The target is phenylphosphate carboxylase subunit delta from Phycisphaerae.

Target sequence: MMPTADQVNTLVVDVDGVLTDGAIHVHENGTQSVRFCVKDGLGLVRWRESGRTLVAITGRDRPEVKDRLASLGFHAVRTGVKDKALTLQEVAKTLDLSCASMIAVGDDLPDLDMFALAGFSACPADAVMAVREQAGTVLEAPGGHGAIRELVDRILGSGVSTP

Starting nanobody, numbered sequentially along the chain: QVQLQESGGGLVQPGGSLRLSCAASGFLIQDALMNWVRQAPEKGLEWVSAILPISGFTYYKDSVKGRFTVSRDNAKNTLYLQMNSLKPEDAAQYYCAKGKYLGSLDLDYRGQGTQVTVSS

Predicted structure:
């Protein structure tokens, strides 16, 4: 079930397949790029400006991703993560947060441990089957195409029921 | 169709041991937060232990730490609870359960349970 605004104070997101569509563009010169959705960016800013906490936990460790997250004002960023459960517990302790008041968003198997710890969970529409079956809410938007914006708007807009 | 079938309960003396099993069908336990919960007569459900889906980390209620061990065999889709040094206060109906988040009694599914009785 989608939490109400009073039930959550922390948004924990994976990057690949959540803030991005999960694609990696491999260029002829050997460089790589990923694409972020600006609608999600505004959603993340609205979340933070409401006095709530932003946390990113990702297995990817890329400077351009860190730079994007820093520009959005994330309170904690953990990259290169092998164990998302241990990392989430560490962040919760460091920031004095309760996992019961967190909503975790993930799209693939490593994110299932975050779902098990957080009081609430959601996934983009194109998450893998196992994640869609375990998430508390399956969003209508796919990853990298407004899923996080949809989530924030539904929580902070005092949103009436899902479609 | 989801089914959870517990077994292995019985009567033991204080200090004894039992091993509970829970055969799951209709979903993969490796993808889920799997729990043991229990209910003593005229009491509410009590969370006992859990195992995380991906990492396999285990968690326990304080009163059972060091005595109980939760484990799973993903190939058999089976959850286990090894209970050692059993005490009268451990007597209860034990349920295997798929849960929403750690430590919560908000369960998606649970089985019919298996009875553990501890008496002198």
């Amino acid at each position: 079930m989608m939490p109400t605004a009073d039930q959550v104070n922390t948004l924990v997101v994976d990057v690949d397949g959540v803030l991005t569509d999960g694609a990696i563009h491999v260029h002829e010169n050997g460089t790589q790029s990923v694409r972020f959705c600006v609608k999600d960016g505004l959603g993340l800013v609205r979340w933070r400006e409401s006095g709530r906490t932003l946390v990113a936990i990702t297995g990817r460790d890329r400077p351009e991703v860190k730079d994007r997250l820093a520009s959005l004002g994330f309170h904690a960023v953990r990259t290169g993560v092998k164990d998302k459960a241990l990392t989430l517990q560490e962040v919760a302790k460091t920031l004095d947060l309760s996992c019961a008041s967190m909503i975790a968003v993930g799209d693939d198997l490593p994110d299932l441990d975050m779902f098990a710890l957080a009081g609430f969970s959601a996934c983009p529409a194109d998450a893998v089957m196992a994640v869609r079956e375990q998430a508390g809410t399956v969003l209508e938007a796919p990853g990298g195409h407004g899923a996080i914006r949809e989530l924030v708007d539904r929580i902070l807009g005092s949103g009436v029921s899902t479609p | 169709q989801v089914q959870l079938q517990e077994s292995g309960g019985g009567l033991v003396q204080p200090g004894g041991s039992l091993r509970l099993s829970c055969a799951a069908s209709g979903f993969l336990i490796q993808d889920a937060l799997m729990n043991w919960v229990r209910q003593a007569p005229e009491k509410g459900l009590e969370w006992v232990s859990a195992i995380l889906p991906i990492s396999g980390f285990t968690y326990y209620k304080d009163s059972v730490k060091g005595r109980f061990t939760v484990s799973r065999d993903n190939a058999k889709n089976t959850l286990y609870l090894q209970m050692n040094s059993l005490k009268p206060e451990d007597a209860a109906q034990y349920y295997c359960a798929k849960g929403k988040y750690l430590g919560s009694l908000d369960l998606d599914y649970r089985g019919q349970g298996t009875q553990v009785t501890v008496s002198s």

All structures and effects on binding described here are computed predictions, not measurements.

## Mutant 1: A32N

Ala32, in the binder's CDR1 loop, only grazes the target's Gln134. If A32N is tested, it is expected to come out far behind the starting design. The mutant cannot be placed reliably on the target, so there are no new contacts to inspect. Perhaps the site has no room for a larger, polar side chain.

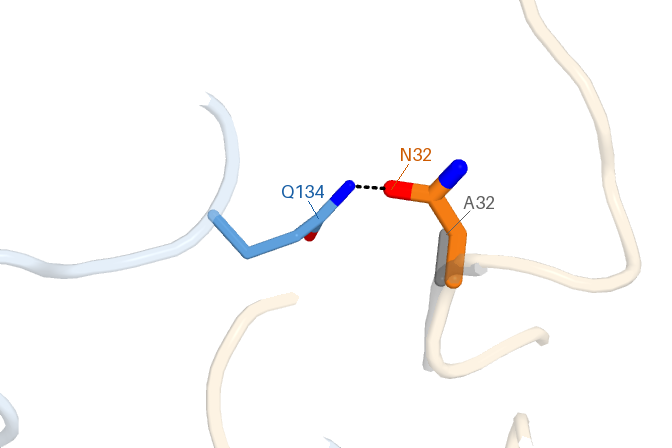
A32N near target Gln134, with the old side chain in gray, the new one in orange and the target's residues in blue. These views use one predicted model apiece and draw its polar contacts as dashes; the discussion ignores those that don't recur across predictions.

## Mutant 2: P53R

Pro53, in CDR2, rests against the target's Leu112 and Asp113. P53R is predicted to make a much looser binder than the starting design. No convincing complex emerges. A long, charged arginine is probably a poor fit where a compact ring sat close to a target helix.

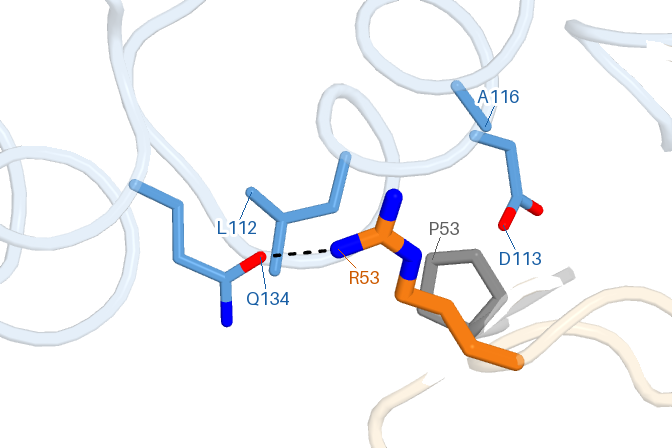
P53R beside target Leu112, Asp113, Ala116 and Gln134.

## Mutant 3: Y59L

Tyr59, in CDR2, hydrogen-bonds to the target's Gln89. In the prediction, the Y59L variant seems to bind far less strongly than the starting design. Its placement is uncertain, but leucine lacks both the reach and the hydroxyl of tyrosine, which may explain the loss.

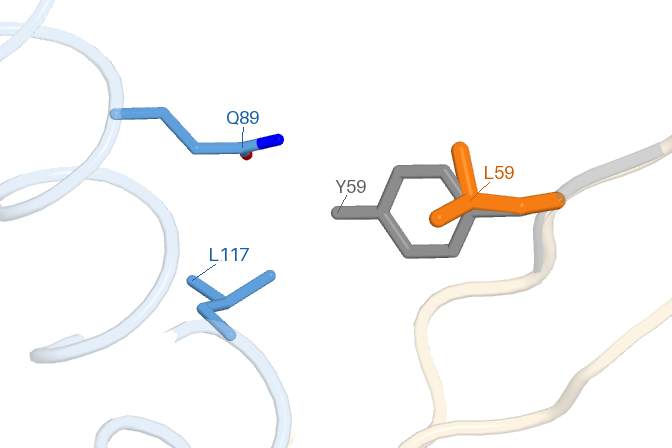
Y59L laid onto the earlier design's pose, near target Gln89 and Leu117.

## Mutant 4: L52Q

Leu52, in CDR2, lies against the target's Asp113. With L52Q, predicted binding worsens sharply relative to the starting design. No dependable binding mode is found. Glutamine is close to leucine in size, so its polarity may be the trouble: burying an amide is costly without hydrogen-bond partners.

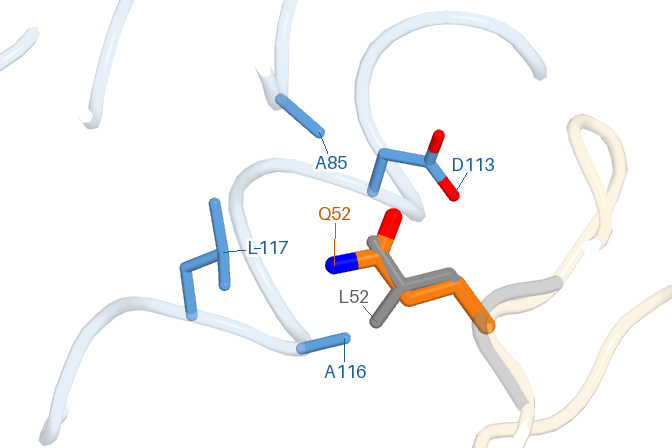
L52Q laid onto the earlier design's pose, near target Ala85, Asp113, Ala116 and Leu117.

## Mutant 5: S55R

Ser55, in CDR2, hydrogen-bonds to the target's Asp113 through both its backbone and its side chain. The takeaway for S55R is that computed binding falls far below that of the starting design. The complex is too uncertain to interpret, though arginine presumably cannot reproduce the close grip of a small hydroxyl, even with a charge that complements aspartate.

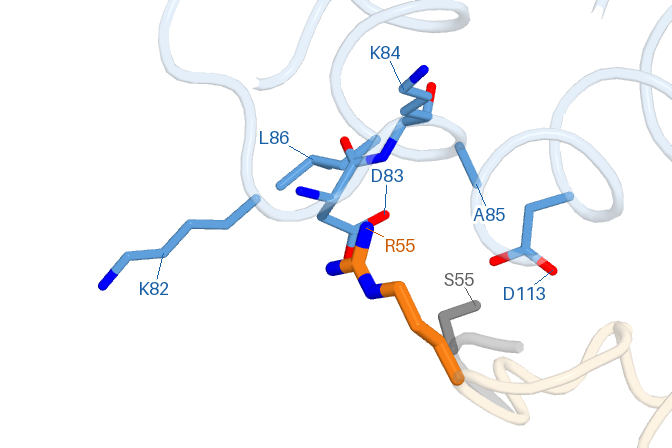
S55R laid onto the earlier design's pose, near target Lys82 through Leu86 and Asp113.

## Mutant 6: L33M/P53R

Leu33, in CDR1, touches the target's Ala116, while the binder's Pro53 meets target Leu112 and Asp113. If tested, L33M/P53R is expected to trail far behind the starting design, which remains the current lead. The mutant has no reliable docking position. P53R alone was enough for a large loss, so little can be learned about the methionine.

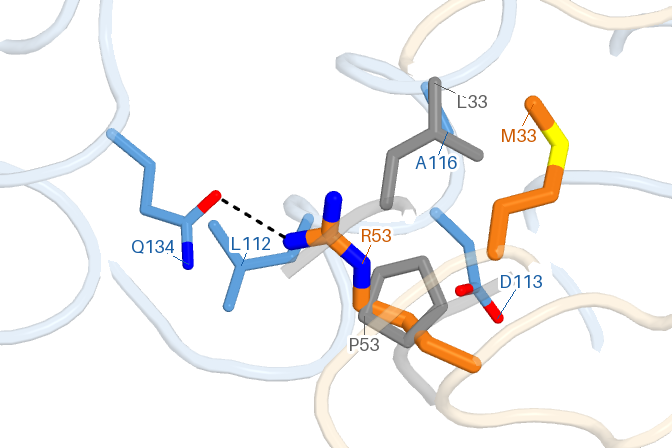
L33M/P53R with target Leu112, Asp113, Ala116 and Gln134.

## Mutant 7: F57K

Phe57, in CDR2, leans on the target's Asp83. F57K is predicted to make a tighter binder, and this mutant becomes the current lead. The lysine only brushes target Leu86 and Gln89, so new contacts hardly explain the gain. The benefit may come from removing a bulky aromatic ring from beside a carboxylate that prefers water.

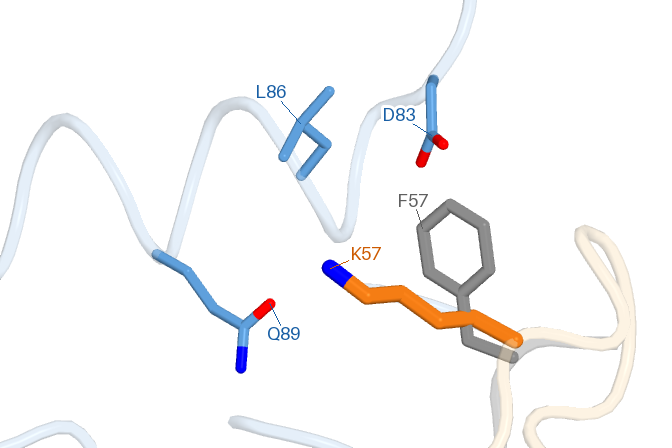
F57K near target Asp83, Leu86 and Gln89.

## Mutant 8: L102V

Leu102, in CDR3, makes a backbone-to-backbone hydrogen bond with the target's Ala116 and nestles against its Leu117. The modelled L102V variant seems to bind less strongly than the current lead.

Valine keeps the backbone bond but no longer reaches target Leu117, a plausible cause of the loss. Other binder residues shift too: Asp31 trades target Leu112 for Ala130, Pro53 leaves target Asp113, and Tyr59 and Tyr101 pick up target Leu117 and Ala116, respectively.

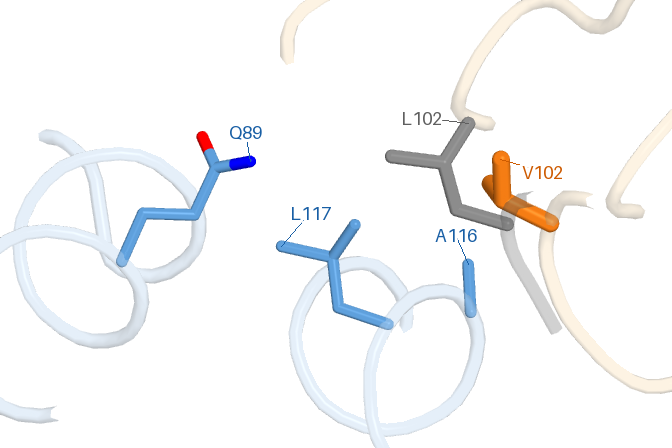
L102V beside target Gln89, Ala116 and Leu117.

## Mutant 9: K57I

The binder's Lys57 makes only glancing contact with target Leu86 and Gln89. With K57I, predicted binding holds about level, and the current lead keeps its lysine. Isoleucine settles against target Leu86. Since an uncharged side chain does about as well, the earlier gain probably owed more to losing phenylalanine than to adding a charge.

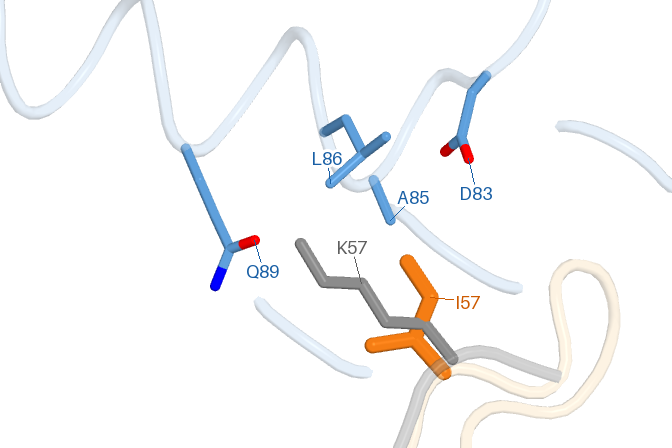
K57I near target Asp83, Ala85, Leu86 and Gln89.

## Mutant 10: P53R

In the current lead, which carries F57K, Pro53 touches target Leu112, Asp113 and Ala116. The takeaway for P53R in this setting is that modelled binding deteriorates severely. The nanobody docks differently, with arginine contacting target Ala116 and hydrogen-bonding to the target backbone at Phe115 and Ala116. This suggests that the original arrangement cannot accommodate it.

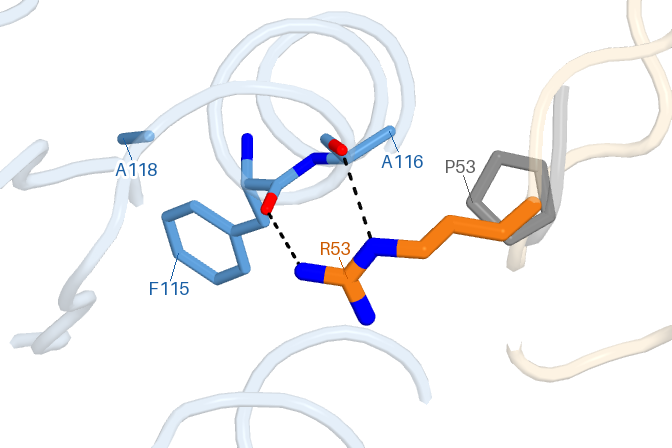
P53R near target Phe115, Ala116 and Ala118, with the old binder laid onto the new pose.

## Mutant 11: L52F

The binder's Leu52 still sits against target Asp113. If L52F is tested, it is expected to finish far behind the current lead.

The ring touches target Ala85, Asp113, Ala116 and Leu117, and binder Lys57 gains a salt bridge to target Asp83. However, binder Ile54 loses target Pro110, and binder Leu102 loses target Leu117. The larger side chain may wedge its neighbours out of place. Taken with L52Q, this points to a site suited to a medium-sized, nonpolar residue.

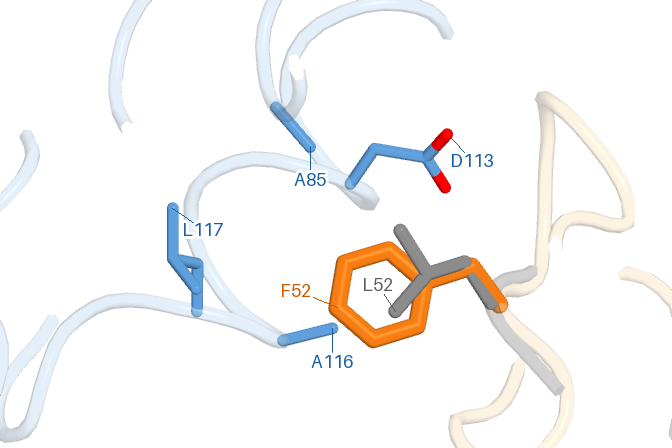
L52F among target Ala85, Asp113, Ala116 and Leu117.

## Mutant 12: P53K/K100E

The binder's Pro53 contacts target Leu112, Asp113 and Ala116, while Lys100, in CDR3, skims target Phe115 and Ala116. For P53K/K100E, computed affinity is far lower than the current lead's.

The binding mode shifts, leaving Lys53 against target Ala116 and Glu100 just within reach of target Leu117. The changes cannot be separated, although the resemblance to P53R casts suspicion on the long, positive side chain at position 53.

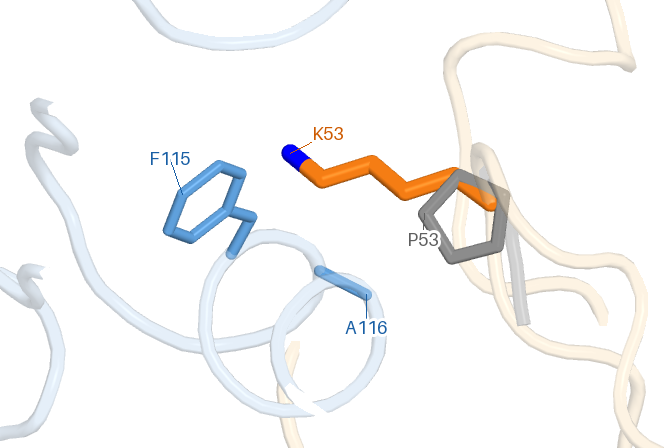
P53K near target Phe115 and Ala116, with the old binder laid onto the new pose.

## Mutant 13: G56A

Gly56, in CDR2, has no consistent contact with the target. If tested, G56A is expected to come out ahead of the current lead, so it is carried forward with F57K. Alanine makes no lasting contact either, so contacts do not explain the gain. One possibility is that replacing a flexible glycine steadies the loop.

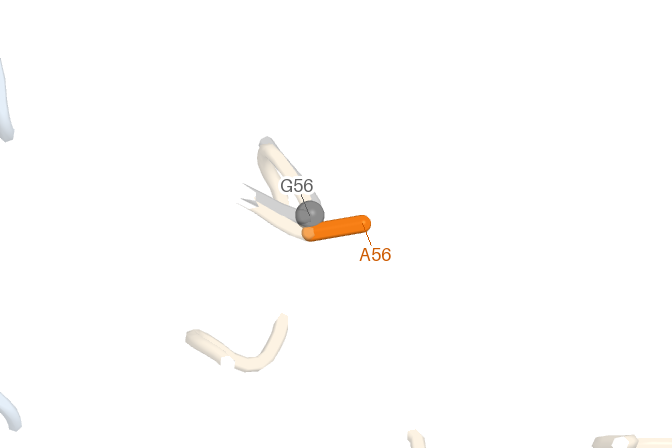
G56A, with no target residue close enough to be drawn.

## Mutant 14: D31Y/Y101H

Asp31, in CDR1, touches target Leu112 and Gln134, and Tyr101, in CDR3, lies over target Ala100, Ala118 and Gly119. D31Y/Y101H is predicted to make a tighter binder, and both changes join the current lead.

Tyr31 covers target Leu109, Leu112 and Ala130, a nonpolar patch that should suit a ring better than a carboxylate. His101 hydrogen-bonds to the target backbone at Phe115 and Ala118 and rests along Gly119, Phe120 and Ser121. Either change, or both, could be responsible.

Elsewhere in the binder, Leu52 gains target Leu117, Lys57 gains target Ala85, and the Gly99 backbone hydrogen-bonds to target Gln134. Binder Pro53 and Leu102 lose their packing against target Ala116 and Leu117, respectively.

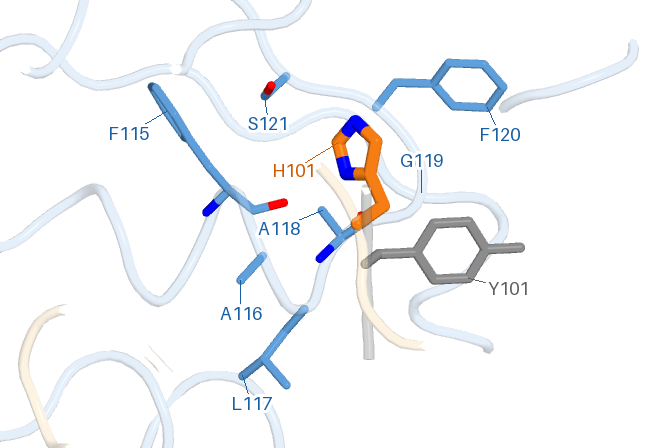
Y101H along the target stretch from Phe115 to Ser121.

## Mutant 15: L28P

Leu28, in CDR1, makes no sustained contact with the target. The modelled L28P variant seems to bind about as strongly as the current lead, and the change is not kept. Proline also stays clear of the target, which is probably why its rigidity is tolerated.

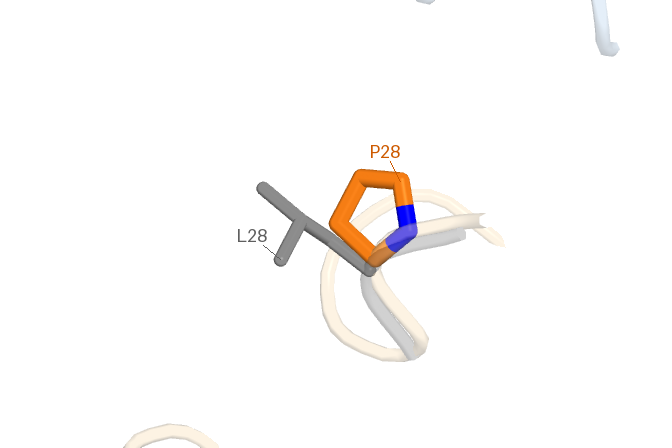
L28P, with no target residue near enough to show.

## Mutant 16: P53T

The binder's Pro53 now rests on target Leu112. With P53T, predicted binding worsens relative to the current lead. Threonine keeps that contact and adds backbone and side-chain hydrogen bonds to target Asp113, so the contacts do not account for the loss. Proline's restraint on the loop may be worth more than those bonds.

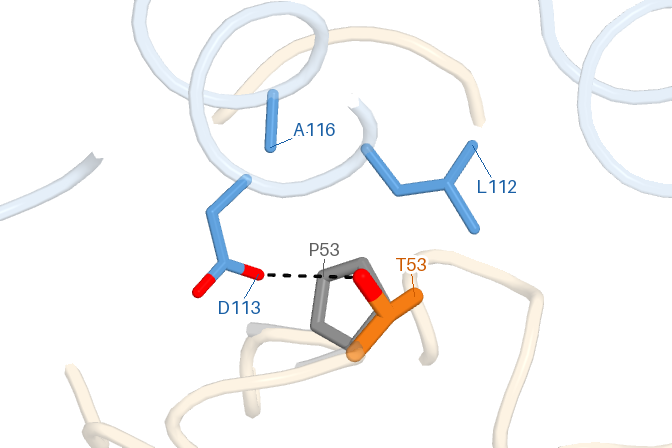
P53T beside target Leu112, Asp113 and Ala116.

## Mutant 17: P53Y

P53Y replaces the same binder proline, still against target Leu112, with an aromatic residue. The takeaway is that computed binding drops far below the current lead's.

Tyrosine contacts target Leu112, Ala116 and Gln134, hydrogen-bonds to Gln134, and bonds to target Asp113 through its backbone. Meanwhile, binder Tyr31, Leu52 and Lys57 lose target Leu112, Leu117 and Ala85, respectively. As with L52F, a bulky residue appears to gain contacts at its neighbours' expense.

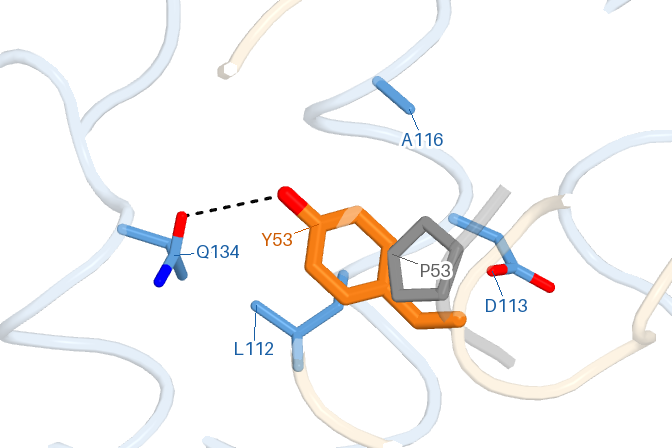
P53Y among target Leu112, Asp113, Ala116 and Gln134.

## Mutant 18: K100S/H101L

The binder's Lys100 now lies against target Ala135 and Gly136. Its neighbour His101 bonds to the target backbone at Phe115 and Ala118 and touches Gly119 through Ser121. For K100S/H101L, predicted affinity is lower than the current lead's.

Serine only grazes target Phe115 and Ala116, and leucine meets target Leu117 and Gly119 without histidine's hydrogen bonds. Binder Ile54 and Leu102 regain target Pro110 and Leu117, but the contacts that binder Leu52, Lys57 and Gly99 gained in mutant 14 disappear. Lost hydrogen bonding is a plausible cause, though neither change is tested alone.

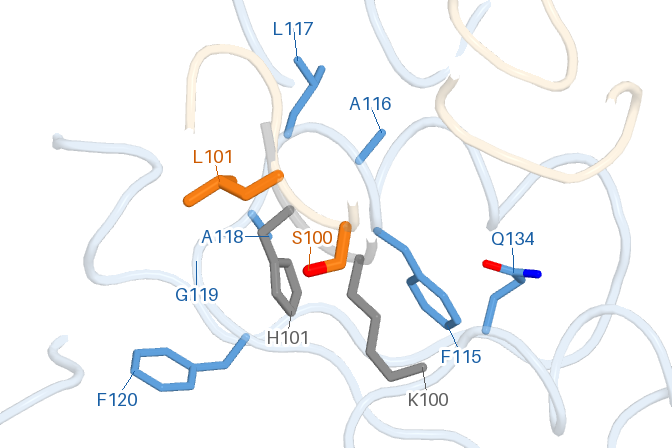
K100S/H101L near target Phe115 through Phe120 and Gln134.

## What this target wants

The best design is mutant 14, which carries D31Y/G56A/F57K/Y101H. Its interface is modelled with confidence, and it is predicted to bind far more strongly than the starting nanobody.

Final sequence: QVQLQESGGGLVQPGGSLRLSCAASGFLIQYALMNWVRQAPEKGLEWVSAILPISAKTYYKDSVKGRFTVSRDNAKNTLYLQMNSLKPEDAAQYYCAKGKHLGSLDLDYRGQGTQVTVSS

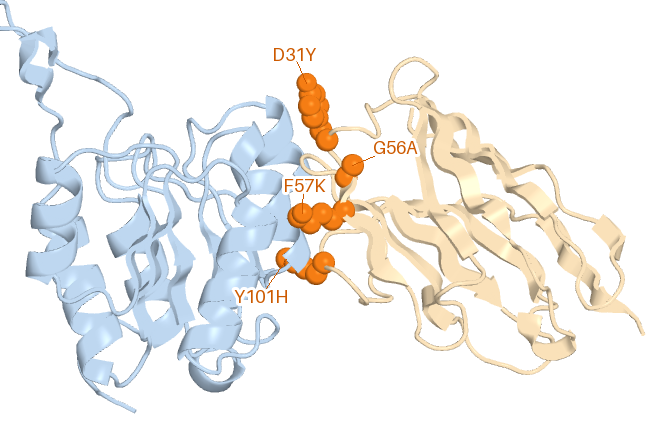
The whole final complex, with the target in pale blue, the binder in pale orange and the side chains that differ from the start as orange spheres.

The predictions favor a compact CDR2 fitted around the target's Leu112 and Asp113. On the binder, that means a medium-sized, nonpolar Leu52, a rigid Pro53, and Ile54 and Ser55 supplying hydrogen bonds to the aspartate. Alanine is preferred to glycine at 56, and Tyr59 provides a hydroxyl for target Gln89. Position 57 accepts lysine or isoleucine, so charge seems optional there, even though Lys57 forms a salt bridge with target Asp83 in the final model.

In the other loops, the predictions favor Tyr31 and His101 as a pair, with the tyrosine over the target's nonpolar patch and the histidine bonding to its backbone. They also favor a small Ala32, and leucine over valine at 102. Binder Leu33 against target Ala116, and binder Lys98 through Lys100 along target Gln134 through Gly136, complete the interface.

The changes to avoid are added bulk or polarity at binder positions 32, 52 and 53, and the loss of the hydroxyls at 55 and 59. Extra contacts from a single side chain are a poor guide here, because the predictions tend to reward the fit of the loops as a whole.